# Nanobody swaps against a CARD domain-containing protein from Mytilus galloprovincialis

Target, CARD domain-containing protein: MDRRDQKKLIRNLGRLVAETPTDPVVQYLVDKNILTSELAEDILYQNTSRNKIGQLVFTLARRGPKAFGGFVEALRFNDCEELAEALKCN
Starting nanobody (VHH), numbered sequentially along the chain: QVQLQESGGGLVQAGGSLRLSCVASGRISDDDFSVWFRQAPGKERKFVAAIVLEYTFYAESVKGRFTISRDNAKNTVHLQMNSLKPEDTAVYYCHSYSVDDSRDYWGKGTQVTVSS

This is the structural model for those sequences.
């Protein structure tokens, strides 16, 4: 993921923690080969939504150049259009 | 290039406190991920606490007892460990993921031993 996109994730982390439907978003990212099943298990093993999103953002920041776009798509697919637009624009 | 150095480990009795420090030789930004991991003998390395910007995250086993913090003026990340238990015995590793470098940096670890 490029530096500008990493900073967009981090800058919006508070809103991502509050609003992201974690399990279906993580499943979408596995289905699109943005996350491996092993990485998804590590994320979903966390026992709070806060820690799941923290781990998700940490993991995505370290994935390839398509991870940010894939995450925006995952949010939109899961009815999080306003959050997806905020992430892209900020 | 960033080099990380942990300090503050040692031997402490159960119920005691320790403060770990991780000093970076290069610039650490607020938007870098700073993470503490720990590894007990024969066990996998496990997440303890993380800080990025003002956001902090804790493993459930340490929540309420440990506090992660950052001192930007000193390029230092701290882990305040209170109410220590024998199960907290491990080598504690400082980790940084630099957004600007897209690189992971690891310290060599510091031993924490909690006796009953």

Every structure and outcome below was computed, not measured, so each effect on binding is a model's prediction.

Round 1. The swaps were Y55->F in CDR2 and D104->A in CDR3, made on the starting nanobody, the first template. Y55 touched target L13 and G14, and its side chain hydrogen-bonded to the G14 backbone; D104 formed a salt bridge with target R62. The pair scored far below the template, which stayed unchanged. F55 kept L13 and G14 and reached R50, but A104 had only slight contact with R62. Losing the charge pair may have hurt, though neither swap was tested alone.

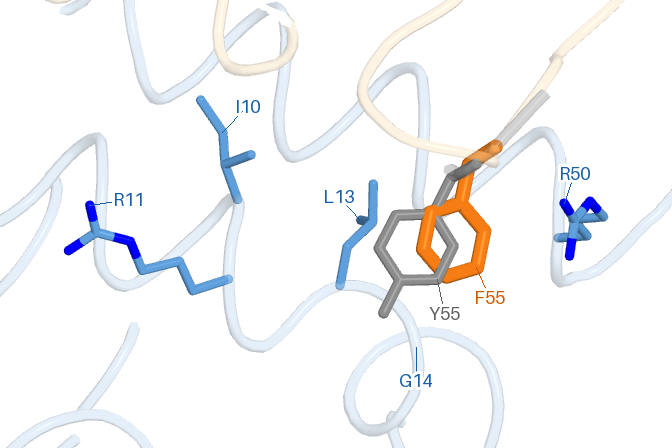
Close-up of Y55->F, with the old side chain gray, the new one orange and target residues I10, R11, L13, G14 and R50 blue. Only one of the repeated predictions is pictured each time, with dashes for its possible hydrogen bonds; the text follows the consensus of the predictions, so the two can differ.

Round 2. Two CDR2 swaps, Y55->G and Y58->M, were made on the same template. Y55 had the L13 and G14 contacts already described, while the backbone of Y58 hydrogen-bonded to target N51. The double variant was predicted to bind much more weakly, and the template stood. G55 was left with a faint contact to R50, M58 kept its backbone bond, and the whole binding pose shifted. Glycine has no side chain to fill the space beside L13, a likely part of the loss.

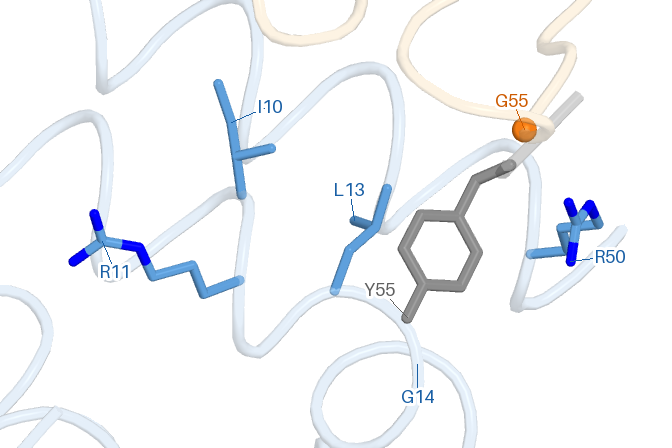
Close-up of Y55->G, with target residues I10, R11, L13, G14 and R50.

Round 3. T56->M in CDR2 was paired with S102->T in CDR3. The T56 backbone hydrogen-bonded to target R50, and S102 made slight contact with target Q6. This pair was predicted to be strongly harmful and was dropped. M56 lost the backbone bond and only grazed R50 and N51. T102 now touched R3, and binder V35 gained contact with F58, but binder D31 lost its salt bridge with K7. The lost polar and charged links probably outweighed the new contacts.

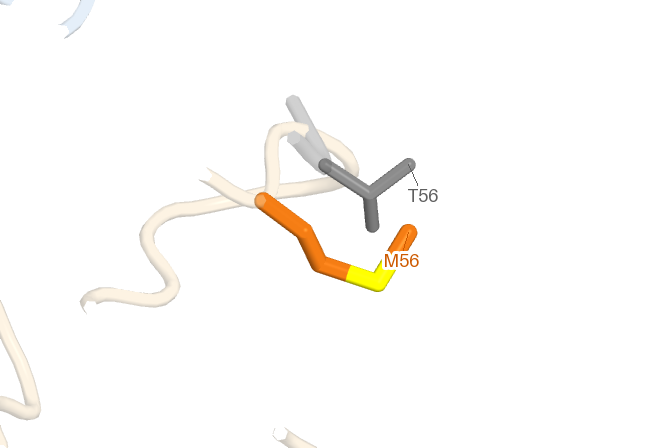
Close-up of T56->M, where no target residue is close enough to be drawn.

Round 4. Y55->F returned, this time with S102->Q in CDR3. As before, Y55 met L13 and G14, and S102 barely reached Q6. The modelled interaction got stronger, and both swaps entered the template. F55 held L13 and G14 without the tyrosine's hydrogen bond, while Q102 gained one to Q6. The longer, polar glutamine side chain plausibly helped, but the pair was not separated.

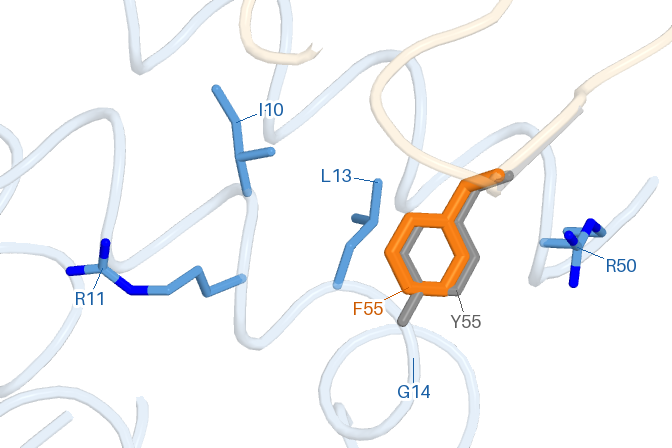
Close-up of Y55->F, with target residues I10, R11, L13, G14 and R50.

Round 5. Four swaps came together: V52->Y, F55->L and A59->T in CDR2, and D100->Q in CDR3. V52 touched target I10, F55 touched L13 and G14, A59 lay lightly against N51, and the D100 backbone hydrogen-bonded to R3. The variant scored far below the template, which was kept. The model could not place it with confidence, so its contacts cannot be read and no single swap can be blamed.

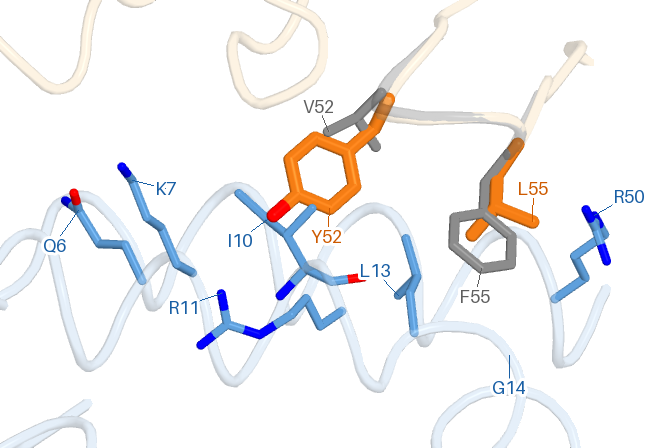
Close-up of V52->Y and F55->L, the variant laid onto the earlier design's pose, with target residues Q6, K7, I10, R11, L13, G14 and R50.

Round 6. L53->R and T56->P in CDR2 joined D100->E and D104->Q in CDR3. L53 touched I10; the backbones of T56 and D100 hydrogen-bonded to R50 and R3; D104 paired with R62. The set was predicted to be helpful and became the template. R53 reached I10 and R11, despite sharing R11's positive charge. P56 and E100 kept their backbone bonds, and E100 added a salt bridge with K7. F55 gained V17 and R50. Q104 lost the R62 bridge and D31 lost K7, so the new acid-lysine pair may have compensated.

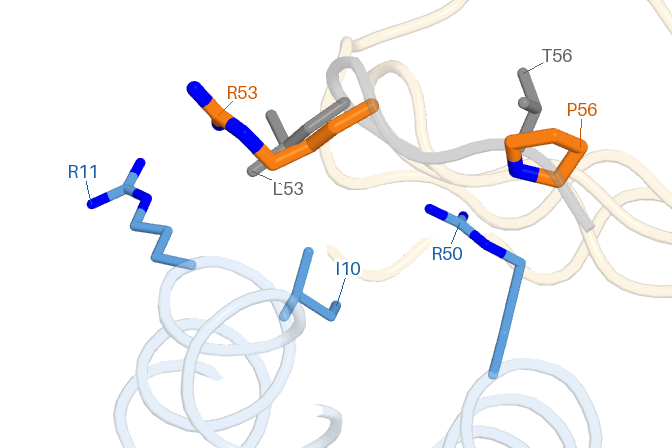
Close-up of L53->R and T56->P, with target residues I10, R11 and R50.

Round 7. E54->T in CDR2 and D101->E in CDR3 altered two residues with no steady target contact. The result was harmless by prediction, about level with the template, which was not replaced. Neither new side chain found a lasting contact, although binder F33 lost its touch on V57. Positions facing away from the target would be expected to matter little.

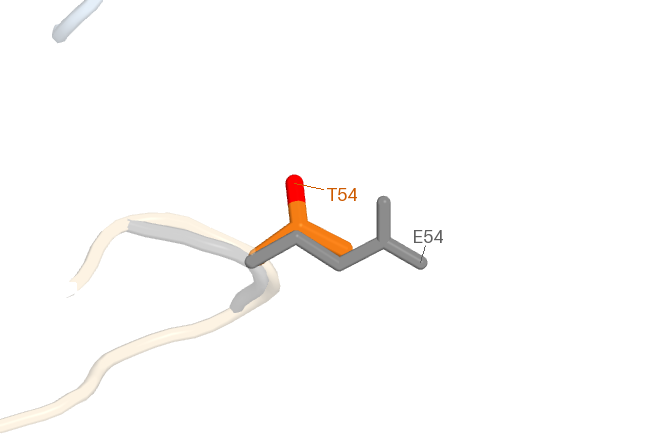
Close-up of E54->T, where no target residue is close enough to be drawn.

Round 8. R53->L and F55->Y in CDR2 were combined with E100->D and Q102->G in CDR3. R53 touched I10 and R11, F55 sat against L13, V17 and R50, E100 paired with K7, and Q102 hydrogen-bonded to Q6. Predicted binding fell steeply, and the template held. With no trustworthy pose, the new contacts are unknown. Glycine cannot supply glutamine's side-chain bond, but the four effects remain tangled.

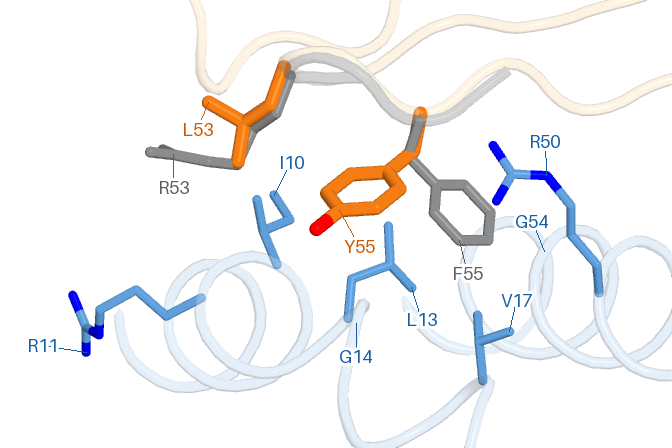
Close-up of F55->Y and R53->L, with target residues I10, R11, L13, G14, V17, R50 and G54.

Round 9. S29->Y in CDR1 accompanied D101->E in CDR3; neither original residue had a steady target contact. The pair scored above the template and was carried forward. The new residues still did not touch the target steadily. Elsewhere, D31 regained its salt bridge with K7, and F47 and Y97 met F58, while Y97 lost a hydrogen bond to Q6 and V99 lost R3. D101->E had been neutral beside E54->T, so Y29 is the likelier contributor, perhaps indirectly; the contacts do not show how.

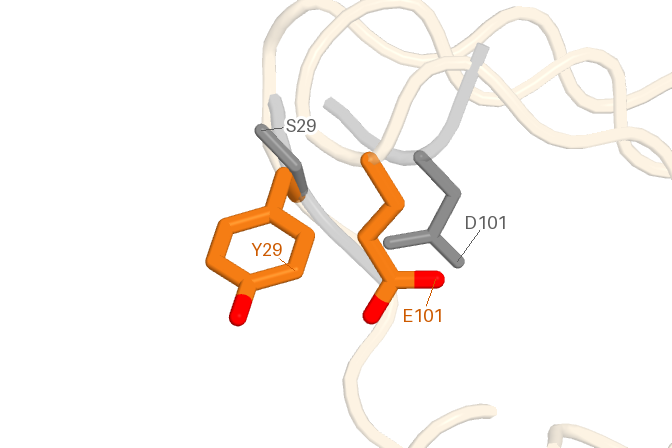
Close-up of S29->Y and D101->E, where no target residue is close enough to be drawn.

Round 10. V35->L in CDR1 and Q102->Y in CDR3 came next. V35 touched F58; Q102 touched R3 and hydrogen-bonded to Q6. The variant was predicted to bind more weakly, and the template remained. L35 kept F58, but the Y102 side chain bonded to the M1 backbone instead of Q6. D31 lost K7, and framework residues F37 and F47 lost F58. The bulkier aromatic ring may suit this polar spot less well than glutamine.

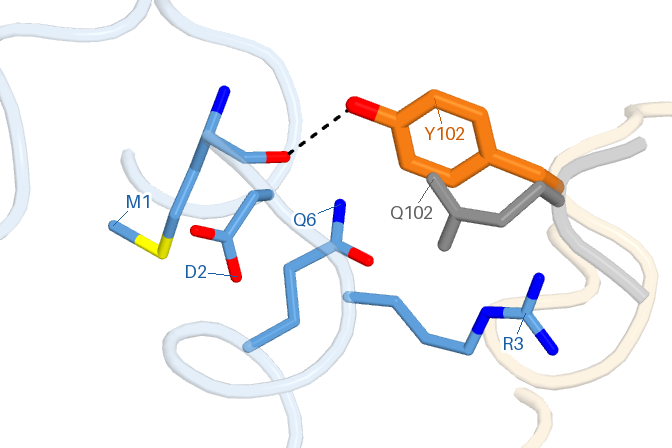
Close-up of Q102->Y, with target residues M1, D2, R3 and Q6.

Round 11. The swaps were D31->N in CDR1 and P56->A in CDR2. D31 formed salt bridges with K7 and R11 and touched I10; P56 only brushed R50. Together they scored far below the template, so neither was kept. N31 held I10 but lost both salt bridges, while A56 gained a backbone hydrogen bond to R50. Asparagine carries no charge to pair with K7 and R11, which probably explains much of the drop.

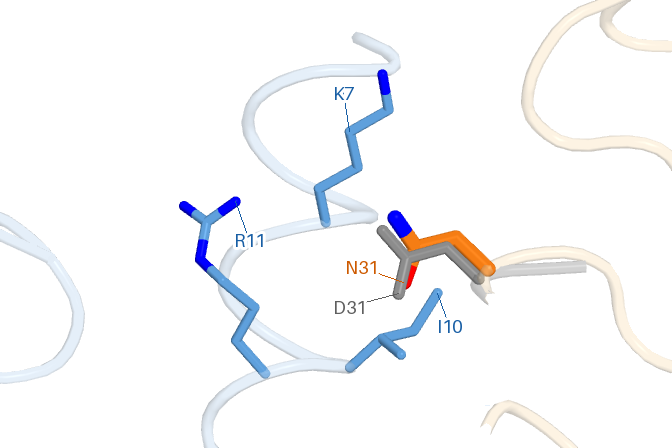
Close-up of D31->N, with target residues K7, I10 and R11.

Round 12. Four swaps were made: Y29->D in CDR1, F55->Y and P56->T in CDR2, and Q102->S in CDR3. Y29 had no steady contact, F55 touched L13, V17, R50 and G54, P56 brushed R50, and Q102 met R3 and Q6. The modelled interaction became much weaker, leaving the template as it was. Y55 bonded to the G14 backbone but lost V17, R50 and G54; S102 barely reached R3 and Q6; D31 lost K7. Shrinking the contacts at 55 and 102 fits the decline, without dividing the blame.

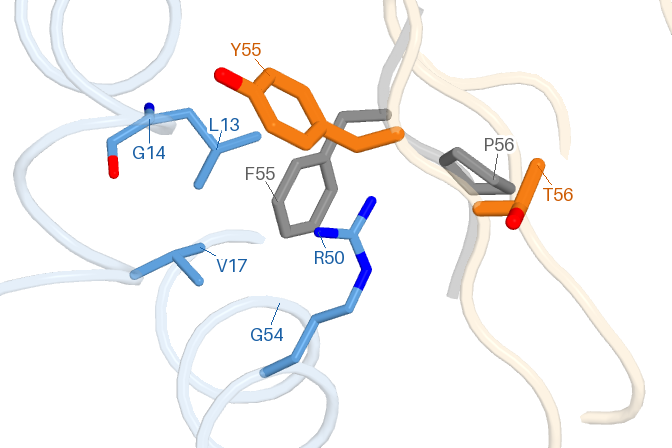
Close-up of F55->Y and P56->T, with target residues L13, G14, V17, R50 and G54.

Round 13. R53->Y and P56->Q in CDR2 were joined by V99->Y and Q102->E in CDR3. R53 touched I10, P56 brushed R50, V99 met Q6, K7 and I10, and Q102 contacted R3 and Q6. The combination was predicted to be severely harmful and was set aside. No reliable pose emerged, so the cause cannot be assigned.

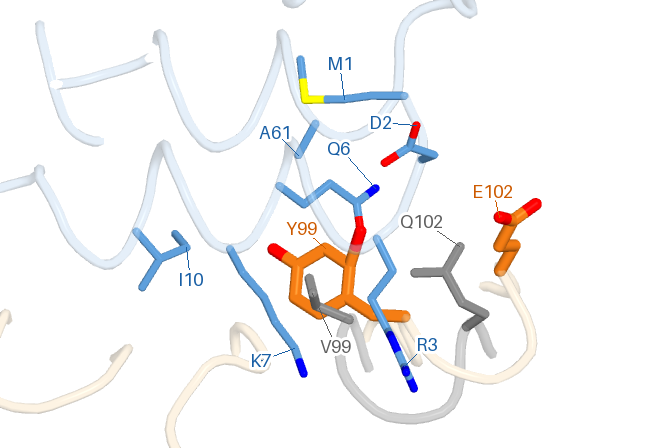
Close-up of V99->Y and Q102->E, with target residues M1, D2, R3, Q6, K7, I10 and A61.

Round 14. F55->H in CDR2 was tried with Q104->D in CDR3. F55 lay against L13, V17, R50 and G54, while Q104 had no steady contact. The pair scored far below the template, which persisted. D104 restored the salt bridge with R62, yet H55 kept only L13, and D31 lost K7. Histidine is more polar than phenylalanine and may fit this largely greasy patch poorly.

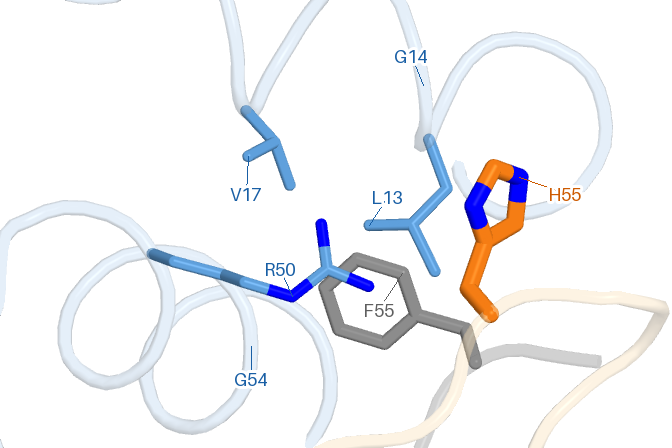
Close-up of F55->H, with target residues L13, G14, V17, R50 and G54.

Round 15. Two CDR2 neighbors changed, F57->G and Y58->W. F57 touched N51, G54, Q55 and F58, and the Y58 backbone hydrogen-bonded to N51. Predicted binding was far weaker, and the template survived. The model gave no dependable placement. Removing the F57 ring would forfeit its broad contact, a plausible cause, though W58 was never isolated.

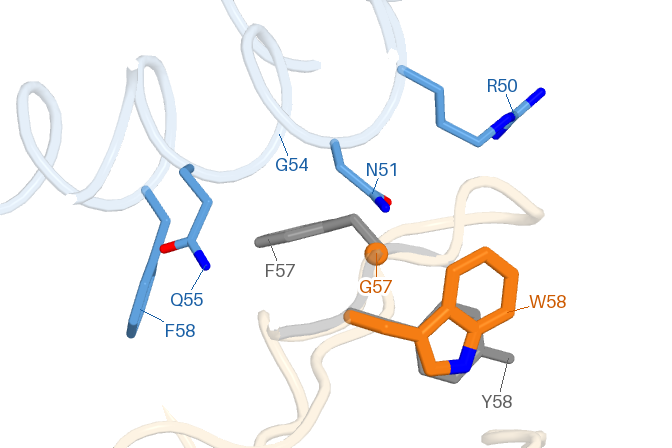
Close-up of F57->G and Y58->W, the variant laid onto the earlier design's pose, with target residues R50, N51, G54, Q55 and F58.

Round 16. E54->Q in CDR2 and Q104->D in CDR3 replaced residues without steady target contacts. The outcome was a large predicted loss, and the template did not change. D104 again paired with R62 and Y97 regained Q6, but D31 lost K7, and F47 and F57 lost F58. The R62 bridge evidently did not make up for those losses; the contacts do not reveal which swap caused them.

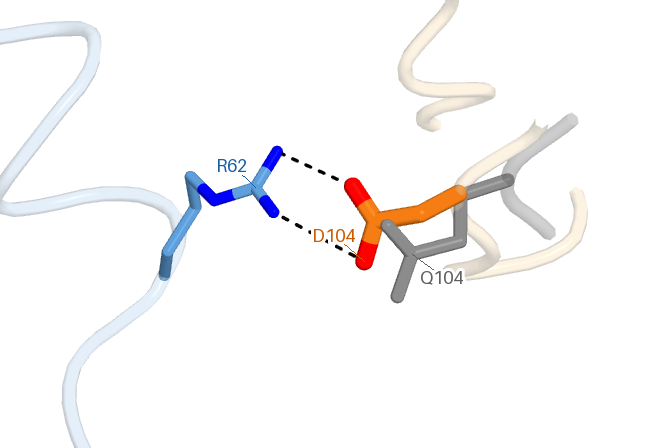
Close-up of Q104->D, with target residue R62.

Round 17. Both swaps fell in CDR1: D31->N and F33->P. D31 paired with K7 and R11, and F33 touched I10, V57 and F58. The variant scored far below the template and was discarded. Its pose was too uncertain to read. Loss of a charge and of an aromatic ring both offer plausible reasons.

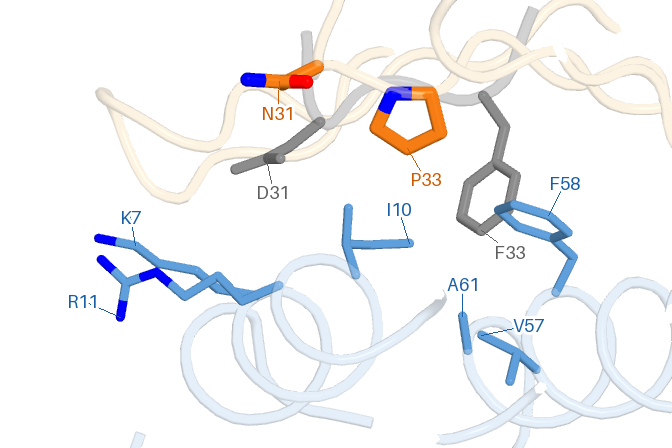
Close-up of F33->P and D31->N, with target residues K7, I10, R11, V57, F58 and A61.

Round 18. F55->Y in CDR2 and Q102->G in CDR3 were tested as a pair. F55 covered L13, V17, R50 and G54; Q102 touched R3 and bonded to Q6. It was predicted to bind more weakly, so the template was retained. Y55 bonded to the G14 backbone but lost V17 and G54, G102 barely met R3, and D31 lost K7. The missing glutamine side chain probably contributed.

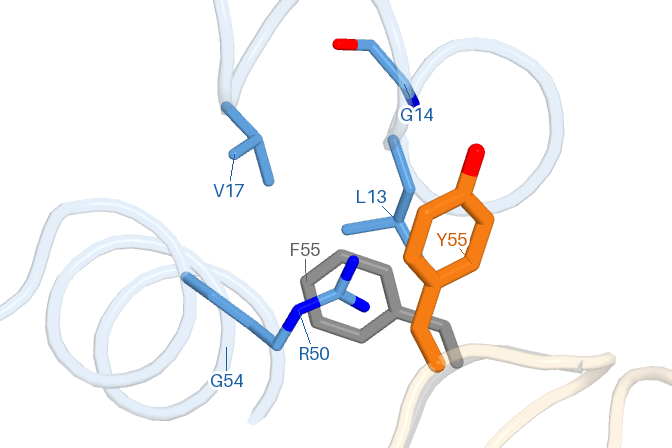
Close-up of F55->Y, with target residues L13, G14, V17, R50 and G54.

The best design overall was the one from Round 9, predicted to bind far more tightly than the start.

Final sequence: QVQLQESGGGLVQAGGSLRLSCVASGRIYDDDFSVWFRQAPGKERKFVAAIVREFPFYAESVKGRFTISRDNAKNTVHLQMNSLKPEDTAVYYCHSYSVEEQRQYWGKGTQVTVSS

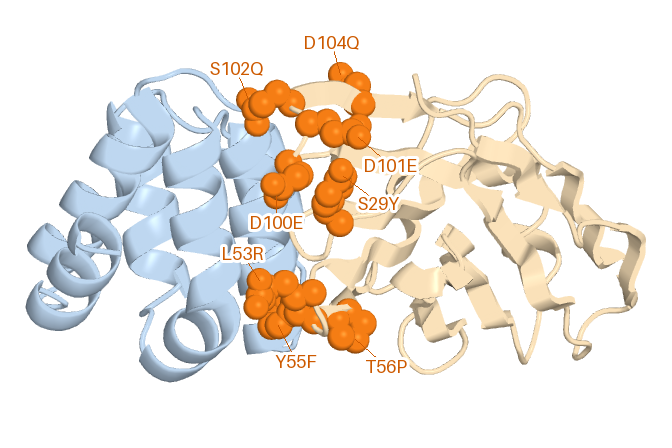
The whole final complex, with the target pale blue, the binder pale orange and the side chains that differ from the start as orange spheres.

The predictions favor a binder that sets aromatic side chains against the target's greasy surface and acids against its lysine and arginines. At binder position 55, phenylalanine covering L13, V17, R50 and G54 is preferred; tyrosine, histidine, leucine and glycine appeared only in losing combinations from Round 5 onward or, for glycine, in Round 2. F33 and F57 are best kept aromatic, on thinner evidence. D31 should stay acidic for K7 and R11: both variants with asparagine fell far, though each had a partner swap. E100 offers a second acid for K7. Q102 suits R3 and Q6, and no replacement tried there, always in company, did better. R53 is tolerated near R11 despite the like charge, but its own benefit is unproven, as is that of P56. An acid at 104 can pair with R62, yet restoring it never helped the later template. Above all, the predictions advise against trading the 55 or 102 contacts for smaller side chains, or neutralizing D31.